Target, a bacterial DUF7000 domain-containing protein (possibly a single domain of it): MIDENKHQILDTSSATNINSDIQNIDKSIAIYKVQLEQGDIQKAYQYLLRYVMHLKVYFTSSLTDKFSCGNVSPGYMDFTYFPFFDGYLRERKLRFGIVLNHKALRFELWLMGQNATVQKAYWSKLKNSQWNAERTEMPQYSVLETILVESPDFTDADLLTEMIKKEALRVSETVLDSLKVFDTENKSY

Starting design, a minibinder of 63 residues: MSPDDELLNVYINLDPLKEGEATLVIEFDYRNPKGKEKQLFINIYFVKYEGEWYISRIFIEQD

Computed backbone of the complex, before any changes:
């Protein structure tokens, strides 16, 4: 049985939350309109997508003997990326990703399974690894995510591109080595 | 993938993720006219909102 104070508090809290949500979304829409009218978001977003396309071309030509690269996926204002992989990863339905994280505005390397079954299997192997030390749950799209460049400087795009490639090669080899150790220990995928 | 490619296999996996979320993966293994084996896959993520399922994200990857 609900007493009057509990019912009254619930009604007041519900009404307050609804009004606060409406005010918050209205404010967010106004900010959205102002930013679109200025055009800076569109300019930056176009540049960022083109930069990742440049990265993909650079990786393709620079890593021909080690890796193949796939197409750039532009994402939904969240993650713009392209995959790269070798025969070992392909056989296991895995691939790396060079990922621009738009919210953090940084470059990351991901290891991804081609479906959820593969993702869950490799998460169970990698959840206690160095790359997942501070994670309690599997990431949404990956089994491992690590930072390549925390604060990219786009004013020196050539240096940025070389830093991303250098870190991606270093981390990918370390991850591959770890995966191969698991293969010899238990022969599960 | 083009009409000149030879389709080798198609795999379809529908996987629940968590309550109200799922993914559907379609994988095409094919051989191009030069004889190279390649893969195309499409991963569609679904979310449930107000009792209905919607596509929230599509990944498309091709060699």
């Amino acid at each position: 049985m609900i007493d009057e104070n509990k019912h009254q508090i619930l009604d007041t809290s519900s009404a307050t939350n609804i009004n606060s949500d409406i005010q918050n979304i209205d404010k967010s829409i106004a900010i959205y309109k102002v930013q679109l009218e200025q055009g800076d978001i569109q300019k930056a977003y176009q540049y960022l997508l083109r930069y990742v396309m440049h990265l993909k071309v650079y990786f393709t030509s620079s890593l021909t003997d080690k890796f193949s690269c796939g197409n750039v996926s532009p994402g939904y204002m969240d993650f713009t990326y392209f995959p790269f992989f070798d025969g070992y990863l392909r056989e296991r339905k895995l691939r790396f990703g060079i990922v621009l994280n738009h919210k953090a505005l940084r470059f990351e390397l991901w290891l991804m399974g081609q479906n959820a079954t593969v993702q869950k299997a490799y998460w169970s192997k990698l959840k206690n690894s160095q790359w997942n030390a501070e994670r309690t749950e599997m990431p949404q799209y990956s089994v491992l995510e690590t930072i390549l460049v925390e604060s990219p400087d786009f004013t020196d795009a050539d240096l940025l591109t070389e830093m991303i490639k250098k870190e991606a090669l270093r981390v990918s080899e370390t991850v591959l080595d770890s995966l191969k150790v698991f293969d010899t220990e238990n022969k599960s995928y | 993938m083009s009409p000149d490619d030879e389709l080798l296999n198609v795999y379809i996996n529908l996987d629940p993720l968590k309550e109200g979320e799922a993914t559907l993966v379609i994988e095409f293994d094919y051989r191009n006219p030069k004889g190279k084996e390649k893969q195309l896959f499409i991963n569609i993520y679904f979310v449930k909102y107000e009792g209905e399922w919607y596509i929230s994200r599509i990944f498309i990857e091709q060699d």

The site includes a stretch of target sheet carrying Tyr81, Pro83 and Arg95. Nearby loops supply Tyr76, Asp78, Phe85, Lys93, Gln114, Asn115 and Tyr141, and helices add Arg90, Ala116, Thr117 and Lys120. The binder meets this surface with four strands.

All structures here are modelled, and every effect on binding is calculated rather than measured. Each round mutates the incumbent, meaning the best binder design so far.

## Round 1: position 61

The mutation p.Glu61Asp shortens a strand 4 glutamate that hydrogen-bonds to target Tyr81, rests against Tyr81 and Pro83, and forms a salt bridge with Arg95. It is predicted to weaken binding. The variant cannot be placed reliably on the target, so its contacts are unknown, though the shorter acid may reach these partners less comfortably.

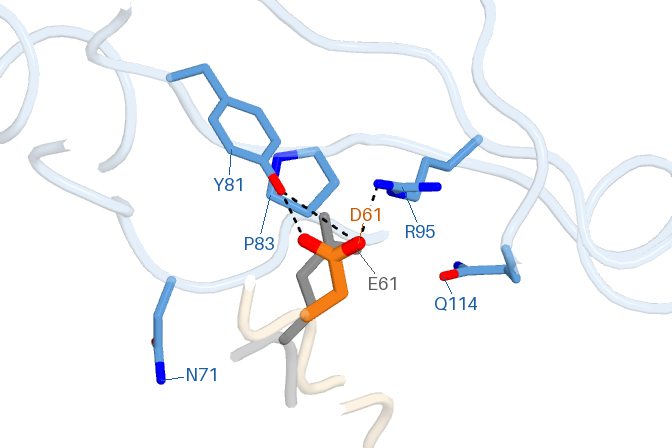
The p.Glu61Asp site, with the old side chain in gray, the new one in orange, and target residues including Tyr81, Pro83 and Arg95 in blue. The close-ups each come from a single predicted structure, whose polar contacts are dashed; a bond that most other predictions lack is treated as absent in the text.

## Round 2: position 58

Binder Ile58, on strand 4, makes a backbone hydrogen bond to target Tyr76. The mutation p.Ile58Leu is predicted to be harmless but no improvement, so the incumbent stays. Leucine keeps the bond, as is reasonable for a main-chain contact.

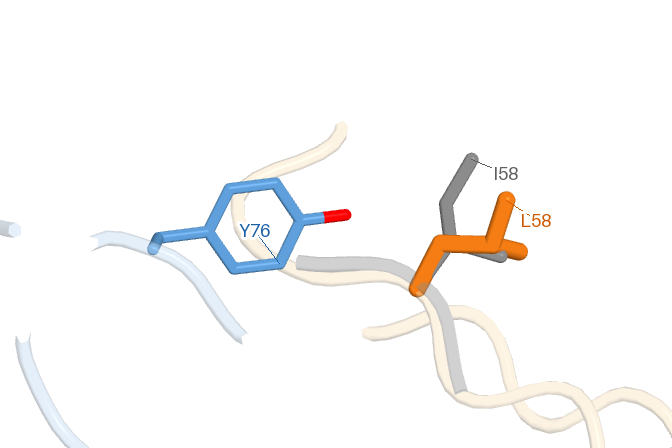
The p.Ile58Leu site beside target Tyr76.

## Round 3: positions 43, 45 and 59

In p.Asn43Thr/p.Tyr45Thr/p.Phe59Val, three side chains become short and branched. Binder Asn43 only grazes target Gln114, while Tyr45 lies against target Tyr141 and Phe59 against both Tyr81 and Tyr141. The variant is expected to be a weaker binder. No trustworthy model of its complex emerges. Lost aromatic packing is a plausible cause, but no single mutation can be blamed.

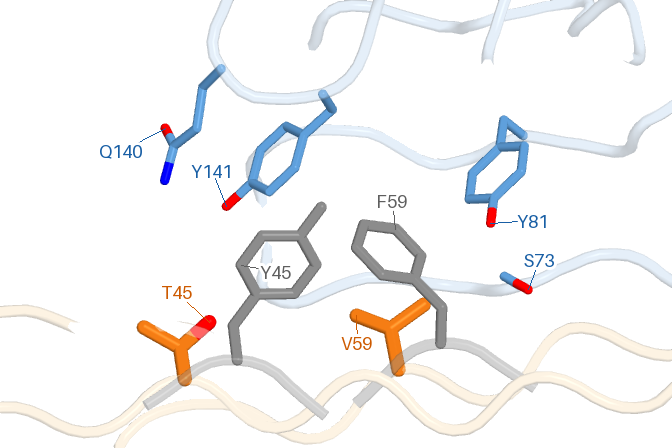
The p.Tyr45Thr and p.Phe59Val sites with target Tyr81, Gln140 and Tyr141.

## Round 4: position 15

On strand 1, p.Asp15Ala trims an aspartate that sits against target Ala116. Predicted binding is essentially unchanged, and the mutation is not kept. Alanine just brushes target Ala116 and Thr117. Binder Asn13 and Leu17 gain contacts while Gln39, Phe41 and Ile58 lose some, so the changes may cancel out.

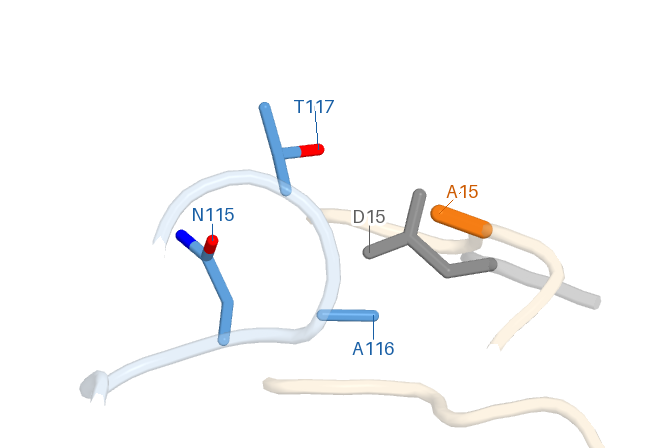
The p.Asp15Ala site with target Asn115, Ala116 and Thr117.

## Round 5: position 60

The mutation p.Ile60Arg replaces a strand 4 isoleucine that has only marginal contact with target Ser73. It is predicted to be harmful. The variant's placement is uncertain, and the old contact does not explain the result. Isoleucine favors strands and may be supporting the binder's own fold.

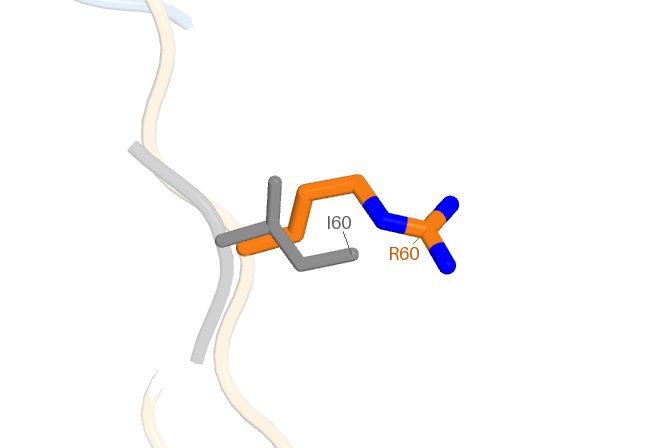
The p.Ile60Arg site, with no target residue near enough to draw.

## Round 6: position 25

Binder Val25, on strand 2, leans on target Asn115. Making it smaller and polar with p.Val25Ser is predicted to strengthen binding, and this variant becomes the incumbent. Serine retains the contact. Elsewhere, binder Asn43 gains a hydrogen bond to the backbone of target Gln114, and binder Ile58 loses its bond to Tyr76. A small hydroxyl side chain may suit this amide-rich loop better.

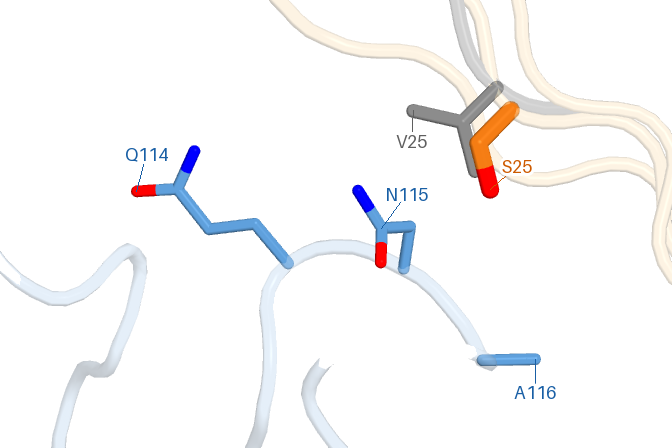
The p.Val25Ser site with target Gln114, Asn115 and Ala116.

## Round 7: position 15

In the new incumbent, Asp15 touches target Ala116 and also hydrogen-bonds to Thr117. With p.Asp15Leu, binding is predicted to weaken. Leucine lies against target Ala116 and Lys120 but cannot make that hydrogen bond. Binder Asn13 gains one to Thr117, while binder Gln39 loses its bond to Gln114. Since alanine is tolerated in the starting design, nonpolar bulk may be more of a problem than the missing acid.

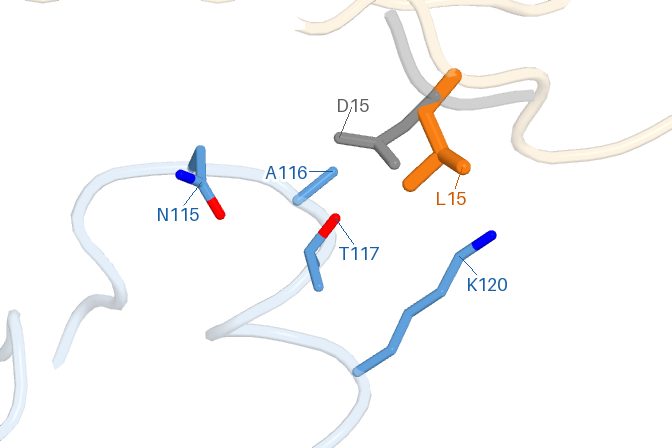
The p.Asp15Leu site with target Ala116, Thr117 and Lys120.

## Round 8: position 58

The mutation p.Ile58Asn puts an amide where isoleucine now scarcely reaches target Tyr76. The result is expected to be a weaker binder. Asparagine hydrogen-bonds to Tyr76 and binder Arg57 adds packing against target Asp78, so the contacts do not account for the loss. Together with the tolerated leucine, this suggests that the position prefers a hydrophobic side chain.

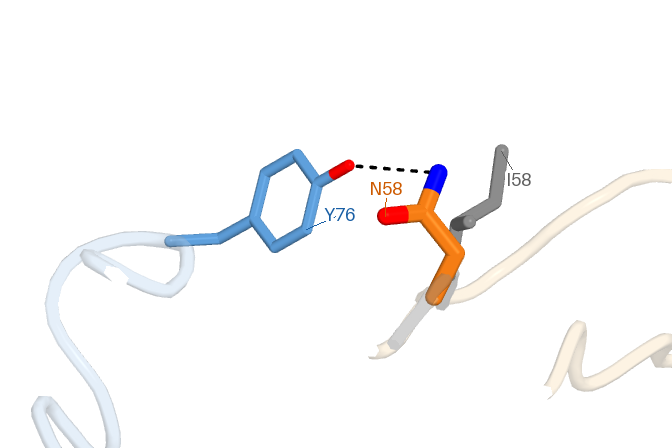
The p.Ile58Asn site beside target Tyr76.

## Round 9: position 41

On strand 3, p.Phe41Leu removes a ring that contacts target Arg95 and Gln114. The mutation is predicted to be helpful and is carried forward. Leucine keeps only the Gln114 contact, and binder Asn43 loses its hydrogen bond to that residue's backbone. These losses do not explain the gain, though a smaller side chain may fit more easily here.

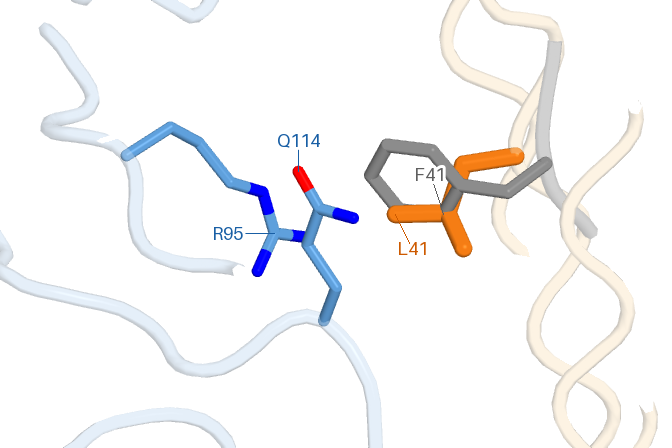
The p.Phe41Leu site with target Arg95 and Gln114.

## Round 10: position 27

Binder Glu27, on strand 2, forms a salt bridge with target Lys93 and a hydrogen bond with Asn115. Cutting it back with p.Glu27Ala is predicted to strengthen binding, giving a new incumbent. Alanine gives up both interactions and settles against target Gln114. Binder Tyr11 now meets target Lys93, while binder Glu61 loses touch with Pro83. The glutamate's polar bonds may not have repaid the cost of stripping water from its charge.

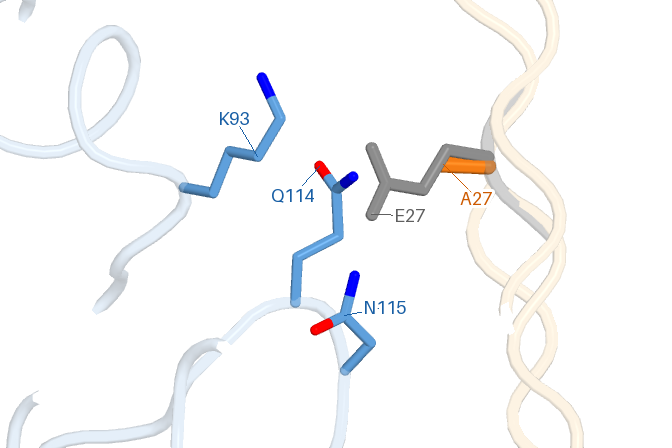
The p.Glu27Ala site with target Lys93, Gln114 and Asn115.

## Round 11: positions 17, 45 and 61

This round combines p.Leu17Phe/p.Tyr45Gln/p.Glu61Asp. Binder Leu17 lightly touches target Ala116 and Lys120, Tyr45 rests on target Tyr141, and Glu61 engages target Tyr81 and Arg95. The variant is expected to be a far weaker binder.

Phenylalanine contacts target Ala116 and Met138, glutamine touches and hydrogen-bonds to Tyr141, and aspartate retains the bonds to Tyr81 and Arg95. Binder Asn13 and Asp15 lose hydrogen bonds and find other partners. These contacts offer no clear reason for so large a drop. The aspartate, unfavorable alone in round 1, may contribute.

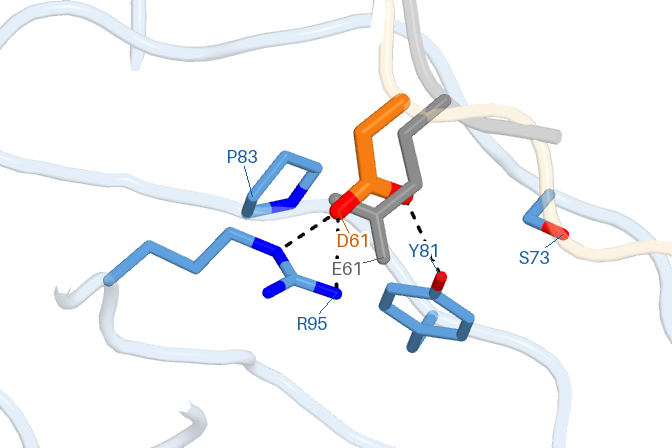
The p.Glu61Asp site with target Ser73, Tyr81, Pro83 and Arg95.

## Round 12: positions 39, 45 and 59

The set p.Gln39Tyr/p.Tyr45Pro/p.Phe59Ile replaces a glutamine that touches target Arg90 and hydrogen-bonds to Gln114, along with the two rings that cover Tyr81 and Tyr141. Together the mutations are predicted to be harmful.

The binder shifts on the target. The new tyrosine meets target Phe85 and Arg90, but proline has no lasting contact and isoleucine hardly reaches Tyr81. Binder Asp29 gains salt bridges to target Arg90 and Lys93. Lost aromatic packing and proline's poor fit in a strand could outweigh those gains.

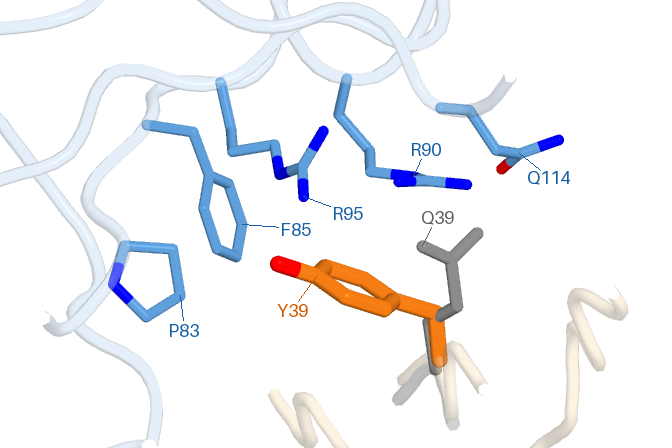
The p.Gln39Tyr site with target Phe85, Arg90 and Gln114.

## Round 13: positions 11, 16 and 63

The mutations p.Tyr11Glu/p.Pro16Glu/p.Asp63Leu alter strands 1 and 4. Binder Tyr11 lies against target Lys93, Pro16 makes a backbone hydrogen bond to target Lys120, and Asp63 touches target Phe85 and pairs with Arg90. The combination is predicted to strengthen binding, and all three enter the incumbent.

Binder Glu11 forms a salt bridge with target Lys93 and a hydrogen bond with Gln114, while Glu16 preserves the backbone bond. Leu63 trades the salt bridge for packing against target Pro83, Phe85 and Arg95. Binder Asp15 also gains a salt bridge to Lys120. Both charge pairing and nonpolar coverage may help, but their shares cannot be separated.

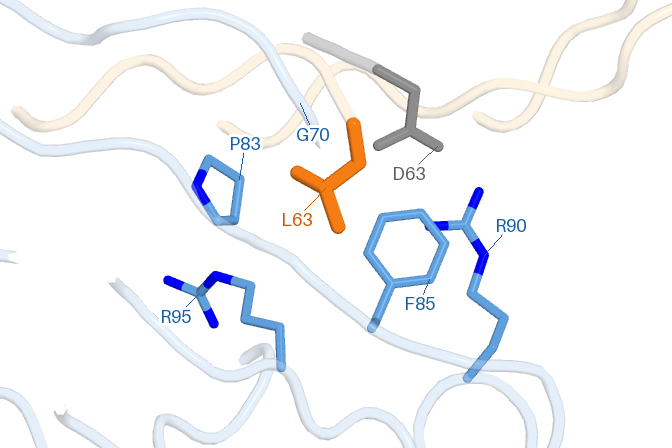
The p.Asp63Leu site with target Pro83, Phe85, Arg90 and Arg95.

## Round 14: position 27

With p.Ala27Asp, an acid replaces the alanine next to target Gln114. Binding is predicted to weaken, so alanine stays. Aspartate still touches Gln114 but gains no salt bridge. Both acids tried here fare worse than alanine, which suggests that negative charge is costly in this spot.

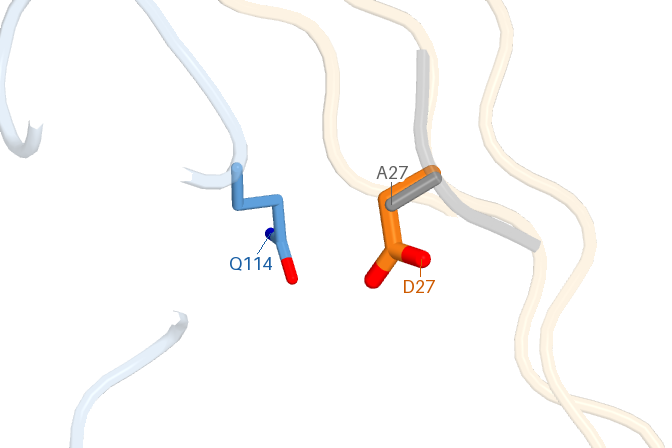
The p.Ala27Asp site beside target Gln114.

## Round 15: position 13

Binder Asn13, on strand 1, rests against target Asn115 and hydrogen-bonds to Thr117. The p.Asn13Val variant is expected to be a weaker binder and is set aside. Valine keeps the Asn115 contact, but its side chain cannot hydrogen-bond, which is the likely cost.

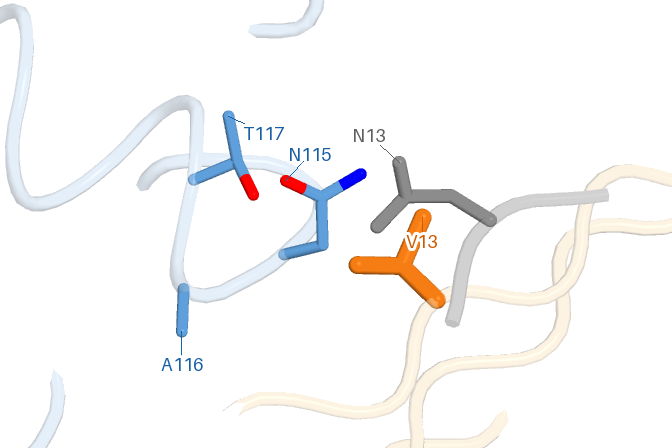
The p.Asn13Val site with target Asn115, Ala116 and Thr117.

## What the target favors

The best design is the round 13 variant, which carries p.Tyr11Glu/p.Pro16Glu/p.Val25Ser/p.Glu27Ala/p.Phe41Leu/p.Asp63Leu. It is expected to be a far stronger binder than the start, and its interface is modelled with confidence.

Its sequence: MSPDDELLNVEINLDELKEGEATLSIAFDYRNPKGKEKQLLINIYFVKYEGEWYISRIFIEQL

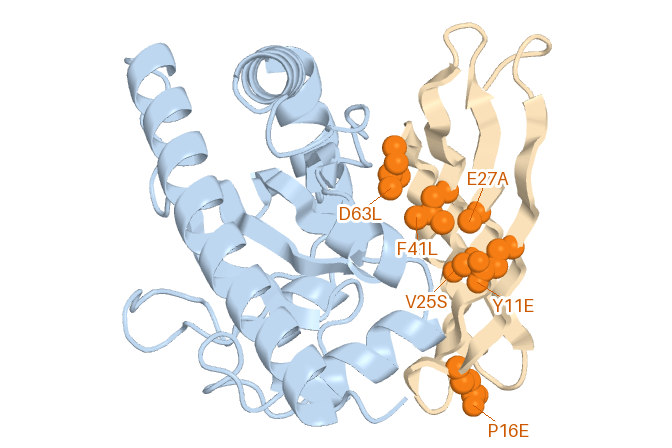
The whole final complex, with the target in pale blue, the binder in pale orange, and side chains that differ from the start as orange spheres.

The predictions favor aromatic rings at binder positions 45 and 59 to cover target Tyr141 and Tyr81, although these were changed only in groups. Beside them, glutamate is preferred to aspartate at 61, facing target Tyr81 and Arg95. Against the target's Gln114 and Asn115, smaller uncharged side chains do better: serine at 25, alanine at 27 and leucine at 41.

On strand 1, the models favor a hydrogen-bonding asparagine at 13 for target Thr117. An acid at 11 for target Lys93 and a leucine at 63 for target Pro83 and Phe85 are supported as a set, together with glutamate at 16. Positions 58 and 60 appear best left hydrophobic.

The predictions argue against acids at 27, valine at 13, leucine at 15, asparagine at 58, arginine at 60, and removing both aromatic rings together.